# Substitutions in a minibinder against an SRPBCC family protein

The target is an SRPBCC family protein from Solirubrobacterales.

Target sequence: MSPPPTVSTTVTATAPVPRTTLFDRFIPIALPDILTGWGPIPAVTTTADQTGPWDQPGSSRTVHLADGSTARERVTECRTPTYFAYVVTDFTNPVKHLAREGRGQWWFDEAGPDATHIRWTYTFEARSRAARLLLAPVVHTAWQRFMRVGLARLVDQDPAR

Starting binder sequence: MPPLLRFDLRNMTFDELAELAEEYEEEREAARHHDPDGAEEAAEAIAELQAASIEHLFFGSNR

The predicted pose of the binder on its target:
Amino acid sequence: MSPPPTVSTTVTATAPVPRTTLFDRFIPIALPDILTGWGPIPAVTTTADQTGPWDQPGSSRTVHLADGSTARERVTECRTPTYFAYVVTDFTNPVKHLAREGRGQWWFDEAGPDATHIRWTYTFEARSRAARLLLAPVVHTAWQRFMRVGLARLVDQDPAR
Amino acid sequence: MPPLLRFDLRNMTFDELAELAEEYEEEREAARHHDPDGAEEAAEAIAELQAASIEHLFFGSNR
């Protein structure tokens, strides 16, 4: 069985915060505080219908975007304080024609006692090899920039706000 | 493969764009070692289909 066609991009940053402190800030963060859009990629405006704690695999929620679209986000793995993974399905915007789902992975590694190295990879599972060809430029340009903005805001944000 | 100028990419659906992209990708693969000009022409066609898809994703409605 061949693996499904995918396209991925990765962004990294180092936060001047101990790993456990950063992870505890990350889990409850309101997505609109960090996912503010980039160019044609809309901001997240709210989340709704969260079914459980965000550190529990299986918990899910609806993500609402500024263009009126939605998607469903579900936690697939959480290994506090080092790793978090999720899947995004049920896109209502035009990306639904090219991708079956998106998958996100976050790694948090100690970069000293008061610093954390963050790696965030997002992978689109394309509906076909041809759909992957059409997705790839967006993923490597606009989507990556959207992610970089979000990661920078996470590093600079206080989730208690 | 016919030139993309013959196609009105603005009005094609994602499935139609993907089908054309697959055909040009097959042509690019078949030509890459024996006909480098043909492979490059196919790559340029793929790039135009990619640009049309980007426009549909962000500025057009679905088809």

All structures and binding effects described here are computed predictions, and none has been measured.

1. Q50R+F58T underperforms the starting design in silico by a wide margin. In the starting binder, both residues lie in helix 2: Q50 hydrogen-bonds to the backbone of target L133 and rests against L134 and P137, while F58 covers target P40, I41 and V138. The mutant cannot be placed reliably on the target. Arginine may fit the hydrogen bond poorly, and threonine offers much less nonpolar surface than phenylalanine, but their effects cannot be separated here.

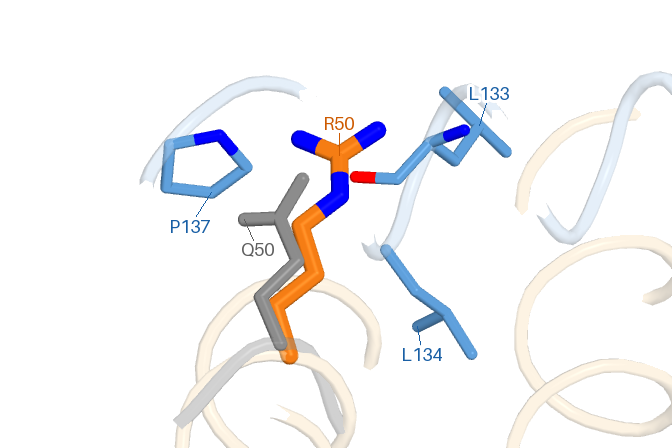
Q50R is overlaid on the earlier design's pose beside target L133, L134 and P137, with the old side chain gray, the new one orange and target residues blue. In every panel, a dashed line is a polar contact in that particular model; only those that persist from model to model count as bonds in the text.

2. R63N leaves predicted affinity about the same. This loop residue ends the binder, and neither arginine nor asparagine keeps a steady contact with the target. A salt bridge appears between binder E22 and target R129 without evident benefit, and the substitution is not kept.

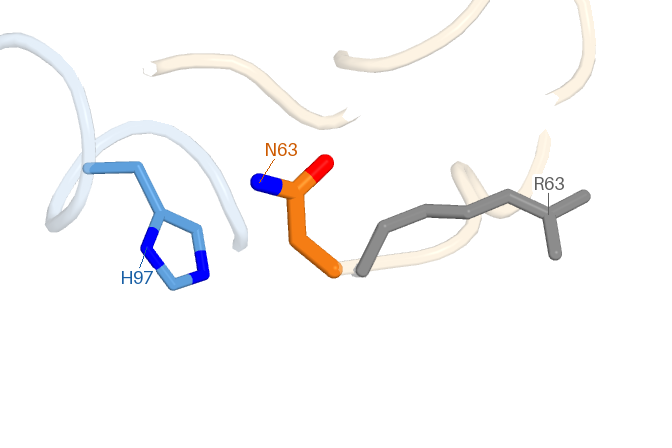
R63N is shown with target H97.

3. With F14Y+L57R, predicted affinity decreases sharply. Binder F14, in helix 1, originally lies against target P94, H97 and L98, and binder L57, in helix 2, meets target P94, V95 and L98. No dependable binding pose emerges for the mutant. Bringing a hydroxyl and a charge to this largely nonpolar patch is probably costly, although either substitution could dominate.

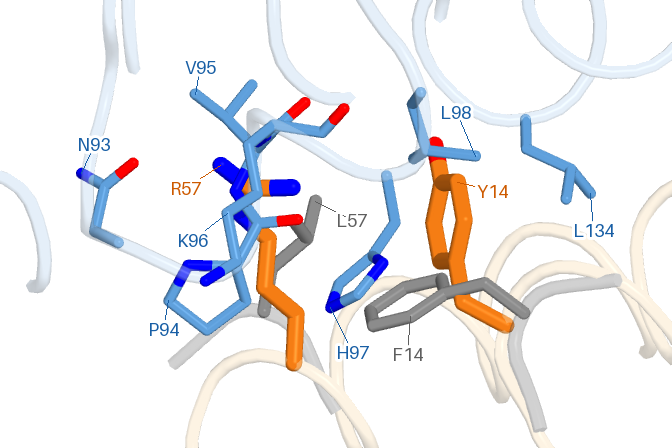
F14Y+L57R is overlaid on the earlier design's pose, with target residues including P94, V95, H97 and L98.

4. Q50I is predicted to be very harmful. Isoleucine might seem suited to the nonpolar target residues L134 and P137, but its side chain cannot replace glutamine's hydrogen bond to the backbone of target L133. The binder's placement becomes uncertain, which suggests that hydrophobicity alone is not enough at this position.

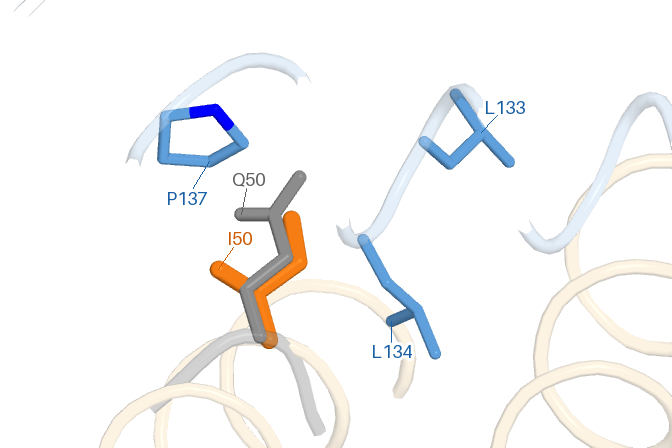
Q50I is shown with target L133, L134 and P137.

5. L20A is predicted to be harmless, with no real gain either. This helix 1 position has no consistent target contact before or after, which probably explains why a smaller side chain is tolerated. The starting design remains the best design so far.

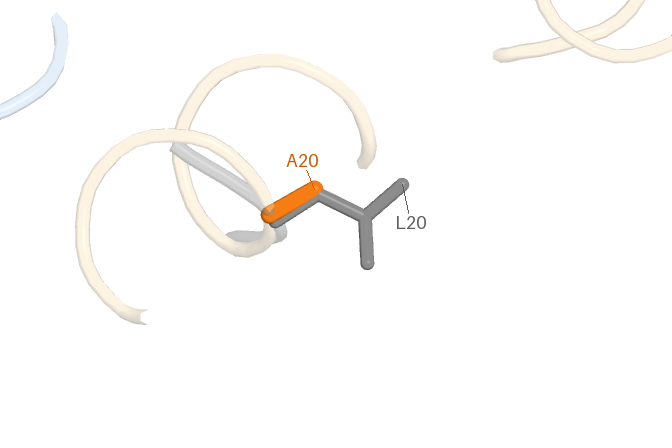
L20A is shown with no target residue close enough to draw.

6. H56K outperforms the starting design in silico. Histidine and lysine at this helix 2 position both only graze target P94, so the contacts do not explain the gain. H56K is carried forward, and this mutant becomes the best design so far.

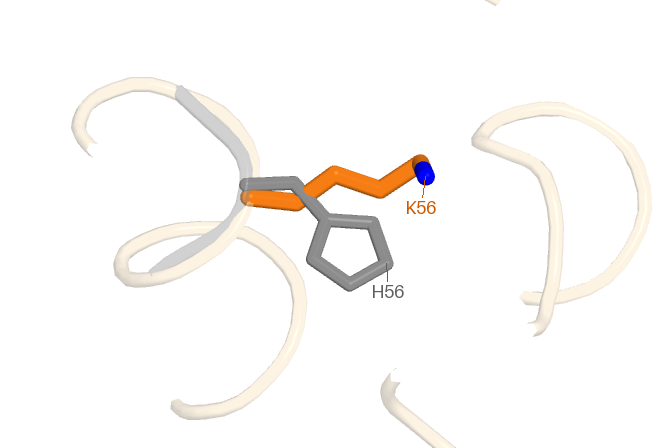
H56K appears alone, as no target residue lies near enough to include.

7. Predicted affinity decreases when F14L is added to the best design so far. Leucine meets the same target residues as phenylalanine, namely P94, H97 and L98, but the broader aromatic ring may cover them more fully. The salt bridge from binder E22 to target R129 appears again and does not make up the difference. The binder keeps F14.

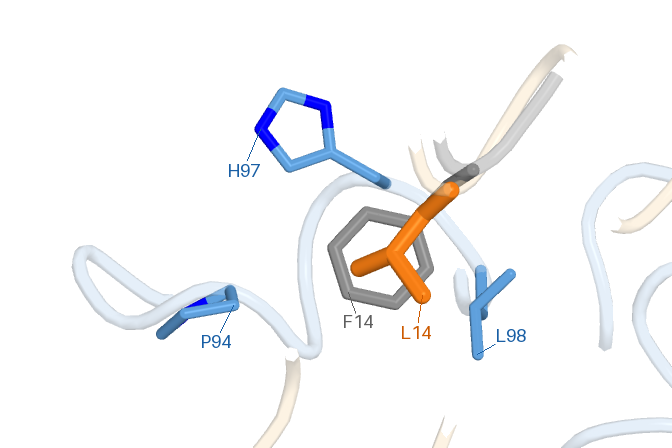
F14L is shown against target P94, H97 and L98.

8. A21Q greatly underperforms the best design so far in silico. The alanine, in helix 1, lightly brushes target L133 and L134, and with glutamine there is no reliable pose. A likely reading is that the space suits a methyl group and cannot take a longer, polar side chain. A faint contact need not mean there is room to spare.

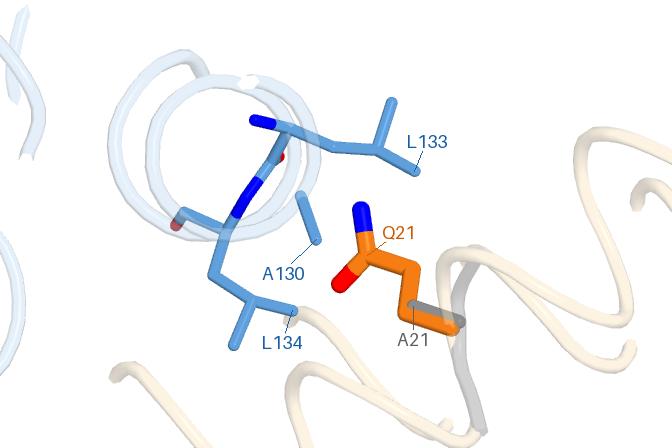
A21Q is overlaid on the earlier design's pose near target A130, L133 and L134.

9. E22I+L57F causes a large decrease in predicted affinity. Beforehand, binder E22 in helix 1 just reaches target A130, while binder L57 sits against target P94, V95 and L98. Afterward, the complex is too uncertain for contacts to be assigned. A rigid phenyl ring may crowd the leucine's site, but the loss of a charged glutamate could also matter.

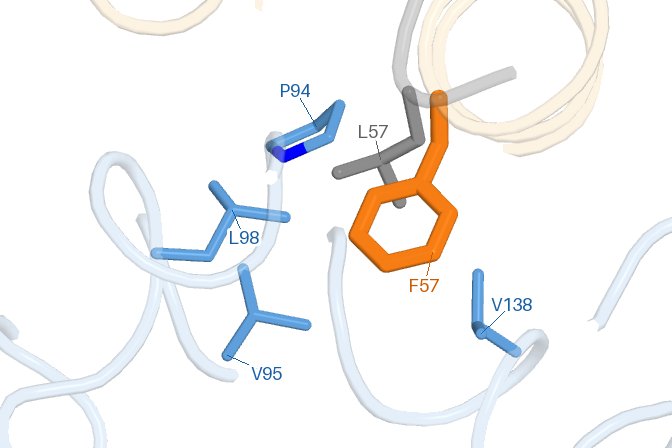
L57F is shown with target P94, V95, L98 and V138.

10. L49N is predicted to be strongly harmful. Binder L49, in helix 2, makes only glancing contact with target L134, yet the mutant has no trustworthy pose. That contact hardly accounts for so large an effect. Asparagine is polar and favors helices less than leucine does, so it may unsettle the binder right beside Q50.

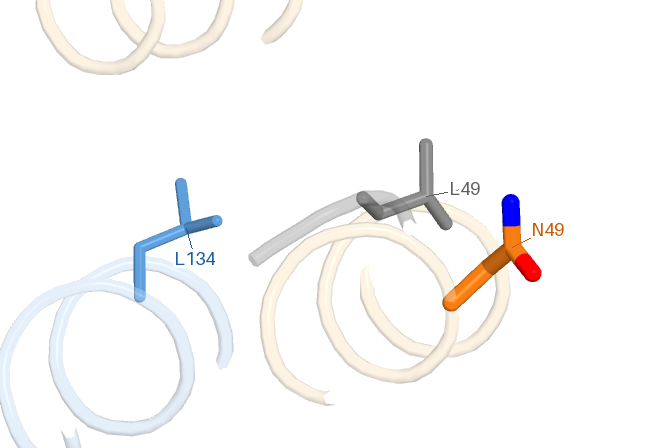
L49N is shown beside target L134.

11. L57A underperforms the best design so far in silico, and the gap is large. Where leucine presses against target P94, V95 and L98, alanine scarcely reaches P94 and V95. New contacts from binder F58 to target V95 and from binder F59 to target P40 do not compensate. The patch appears to need a nonpolar side chain long enough to fill it.

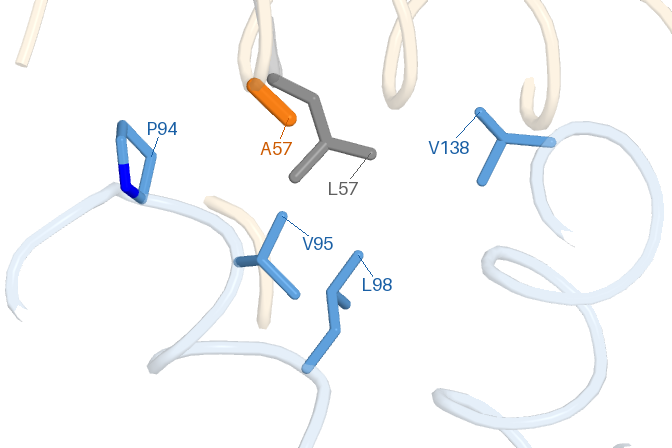
L57A is shown among target P94, V95, L98 and V138.

12. With Q50E, predicted affinity decreases steeply. Glutamate still lies against target L134 and P137, and binder I54 gains contact with target P137, but the hydrogen bond to the backbone of target L133 is gone. Glutamate is nearly the same shape as glutamine, yet its carboxylate cannot donate a hydrogen bond to a backbone carbonyl. Together with Q50I, this points to the amide as the important feature, though the added charge may carry its own cost.

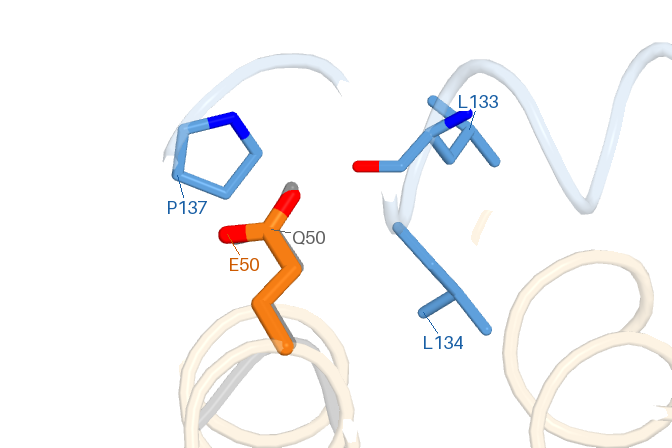
Q50E is shown next to target L133, L134 and P137.

13. F14I+I54N is predicted to be very harmful. Binder position 14 still contacts target P94, H97 and L98, and position 54, in helix 2, still contacts target V138. The partners are unchanged, but an aromatic ring is lost and a polar amide now faces a valine. The F14L result suggests that losing the ring contributes, while the share due to I54N is unknown.

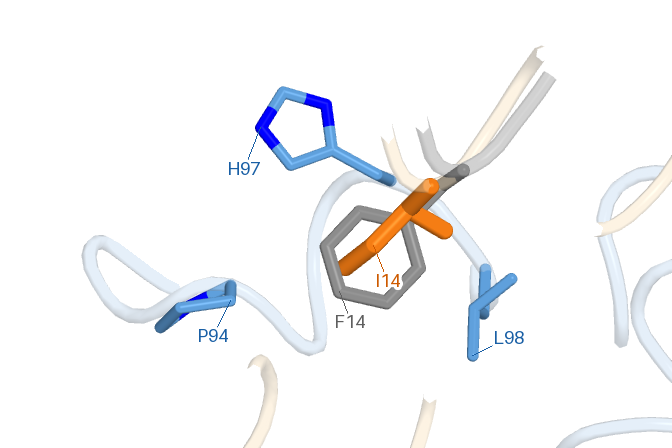
F14I is shown with target P94, H97 and L98.

14. L49F+N62L falls far short of the best design so far in silico. Phenylalanine at binder position 49 skims target L134, much as leucine does. Binder N62, in the terminal loop, lightly touches target T92, N93, P94, K96 and H97, whereas leucine there holds no steady contact. Either the loop's lost contacts or the added bulk in helix 2 could be responsible. H56K is still the only substitution retained.

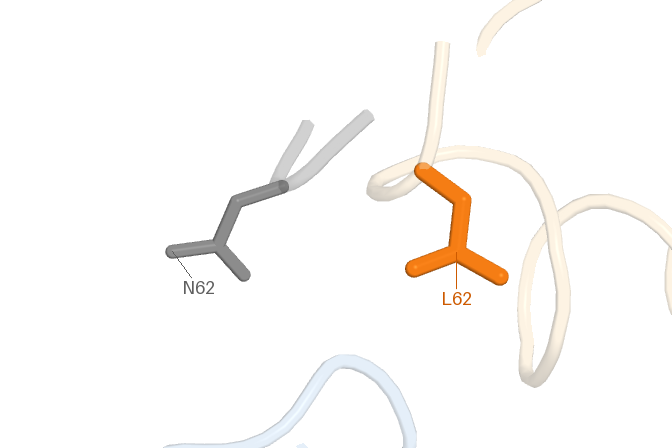
N62L is shown with the old binder overlaid on the new pose and no target residue close enough to draw.

15. Predicted affinity increases with S53T. Both serine and threonine at this helix 2 position rest on target L134. Across in helix 1, binder A21 now settles against target L134 too, while binder A18 eases away from target A130. Threonine keeps the hydroxyl and adds a methyl group, which may improve the fit around the target leucine. S53T joins H56K in the best design so far.

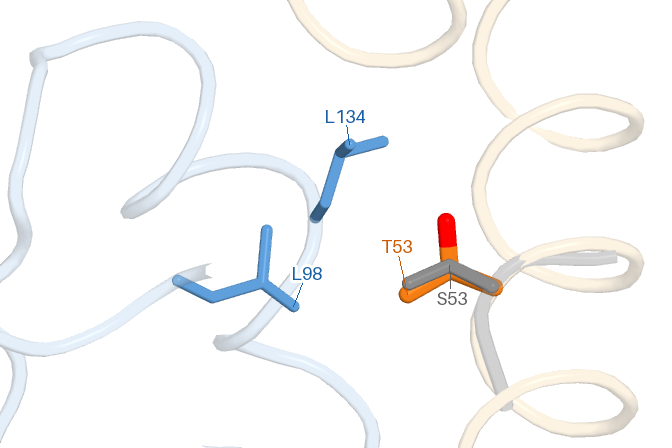
S53T is shown with target L98 and L134.

16. A18I+I54T outperforms the best design so far in silico. Binder A18, in helix 1, only brushes target A130 and L134, whereas isoleucine packs against target L98 and A131. Threonine at binder position 54 keeps the contact with target V138. Binder L57 also gains target V138, and binder F58 trades target I41 for A142. The larger side chain at 18 plausibly fills unused nonpolar space, but neither substitution is tested alone, so the gain belongs to the pair. Both are kept.

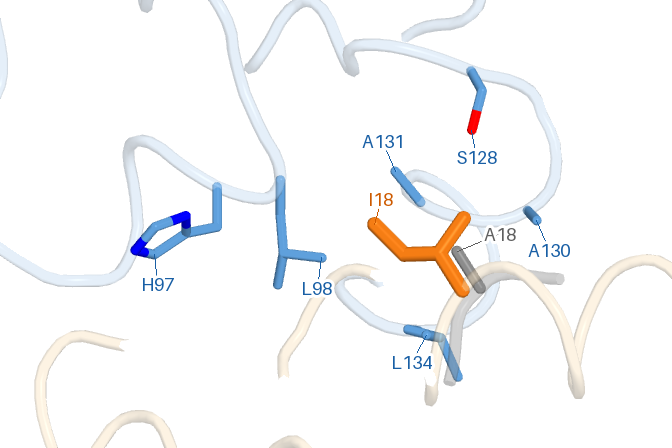
A18I is shown with target residues including L98, A130, A131 and L134.

The best design overall is mutant 16, which carries A18I+S53T+I54T+H56K. It far outperforms the starting design in silico, and its interface is predicted with confidence.

Final binder sequence: MPPLLRFDLRNMTFDELIELAEEYEEEREAARHHDPDGAEEAAEAIAELQAATTEKLFFGSNR

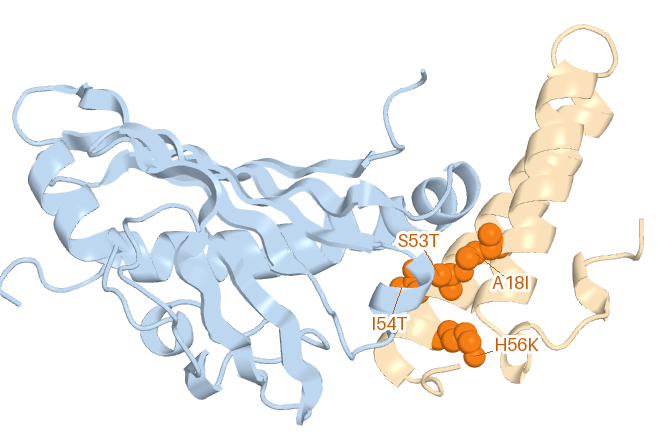
The whole final complex is shown with the target pale blue, the binder pale orange and the side chains from A18I+S53T+I54T+H56K as orange spheres.

The predictions favor a binder that covers this target's mostly nonpolar surface with two helices and hydrogen-bonds to its backbone. The clearest preferences on the binder are an aromatic F14 against target P94, H97 and L98, a leucine-sized side chain at 57 against target P94, L98 and V138, and glutamine at 50, which bonds to the backbone of target L133 while lying on L134 and P137.

Around that core, the predictions favor a small A21 and a threonine at 53, both against target L134. They also favor binder I18 and T54 as a pair, the first on target L98 and A131 and the second on target V138. Binder L49 and K56 are preferred despite little direct contact. In the final model, binder F58 covers target P40, V138 and A142, binder E22 and E25 meet target A130 and L133 respectively, and binder N62 hydrogen-bonds with target T92 and H97. No mutant isolates the value of those side chains.

The changes predicted to be harmful on their own, and so best avoided, are exchanging the ring at binder position 14 for leucine, enlarging A21 to glutamine, putting asparagine at 49, replacing the Q50 amide with a hydrophobic or acidic side chain, and shrinking L57 to alanine. Arginine and phenylalanine at 57 also merit caution, though each is seen only alongside another substitution.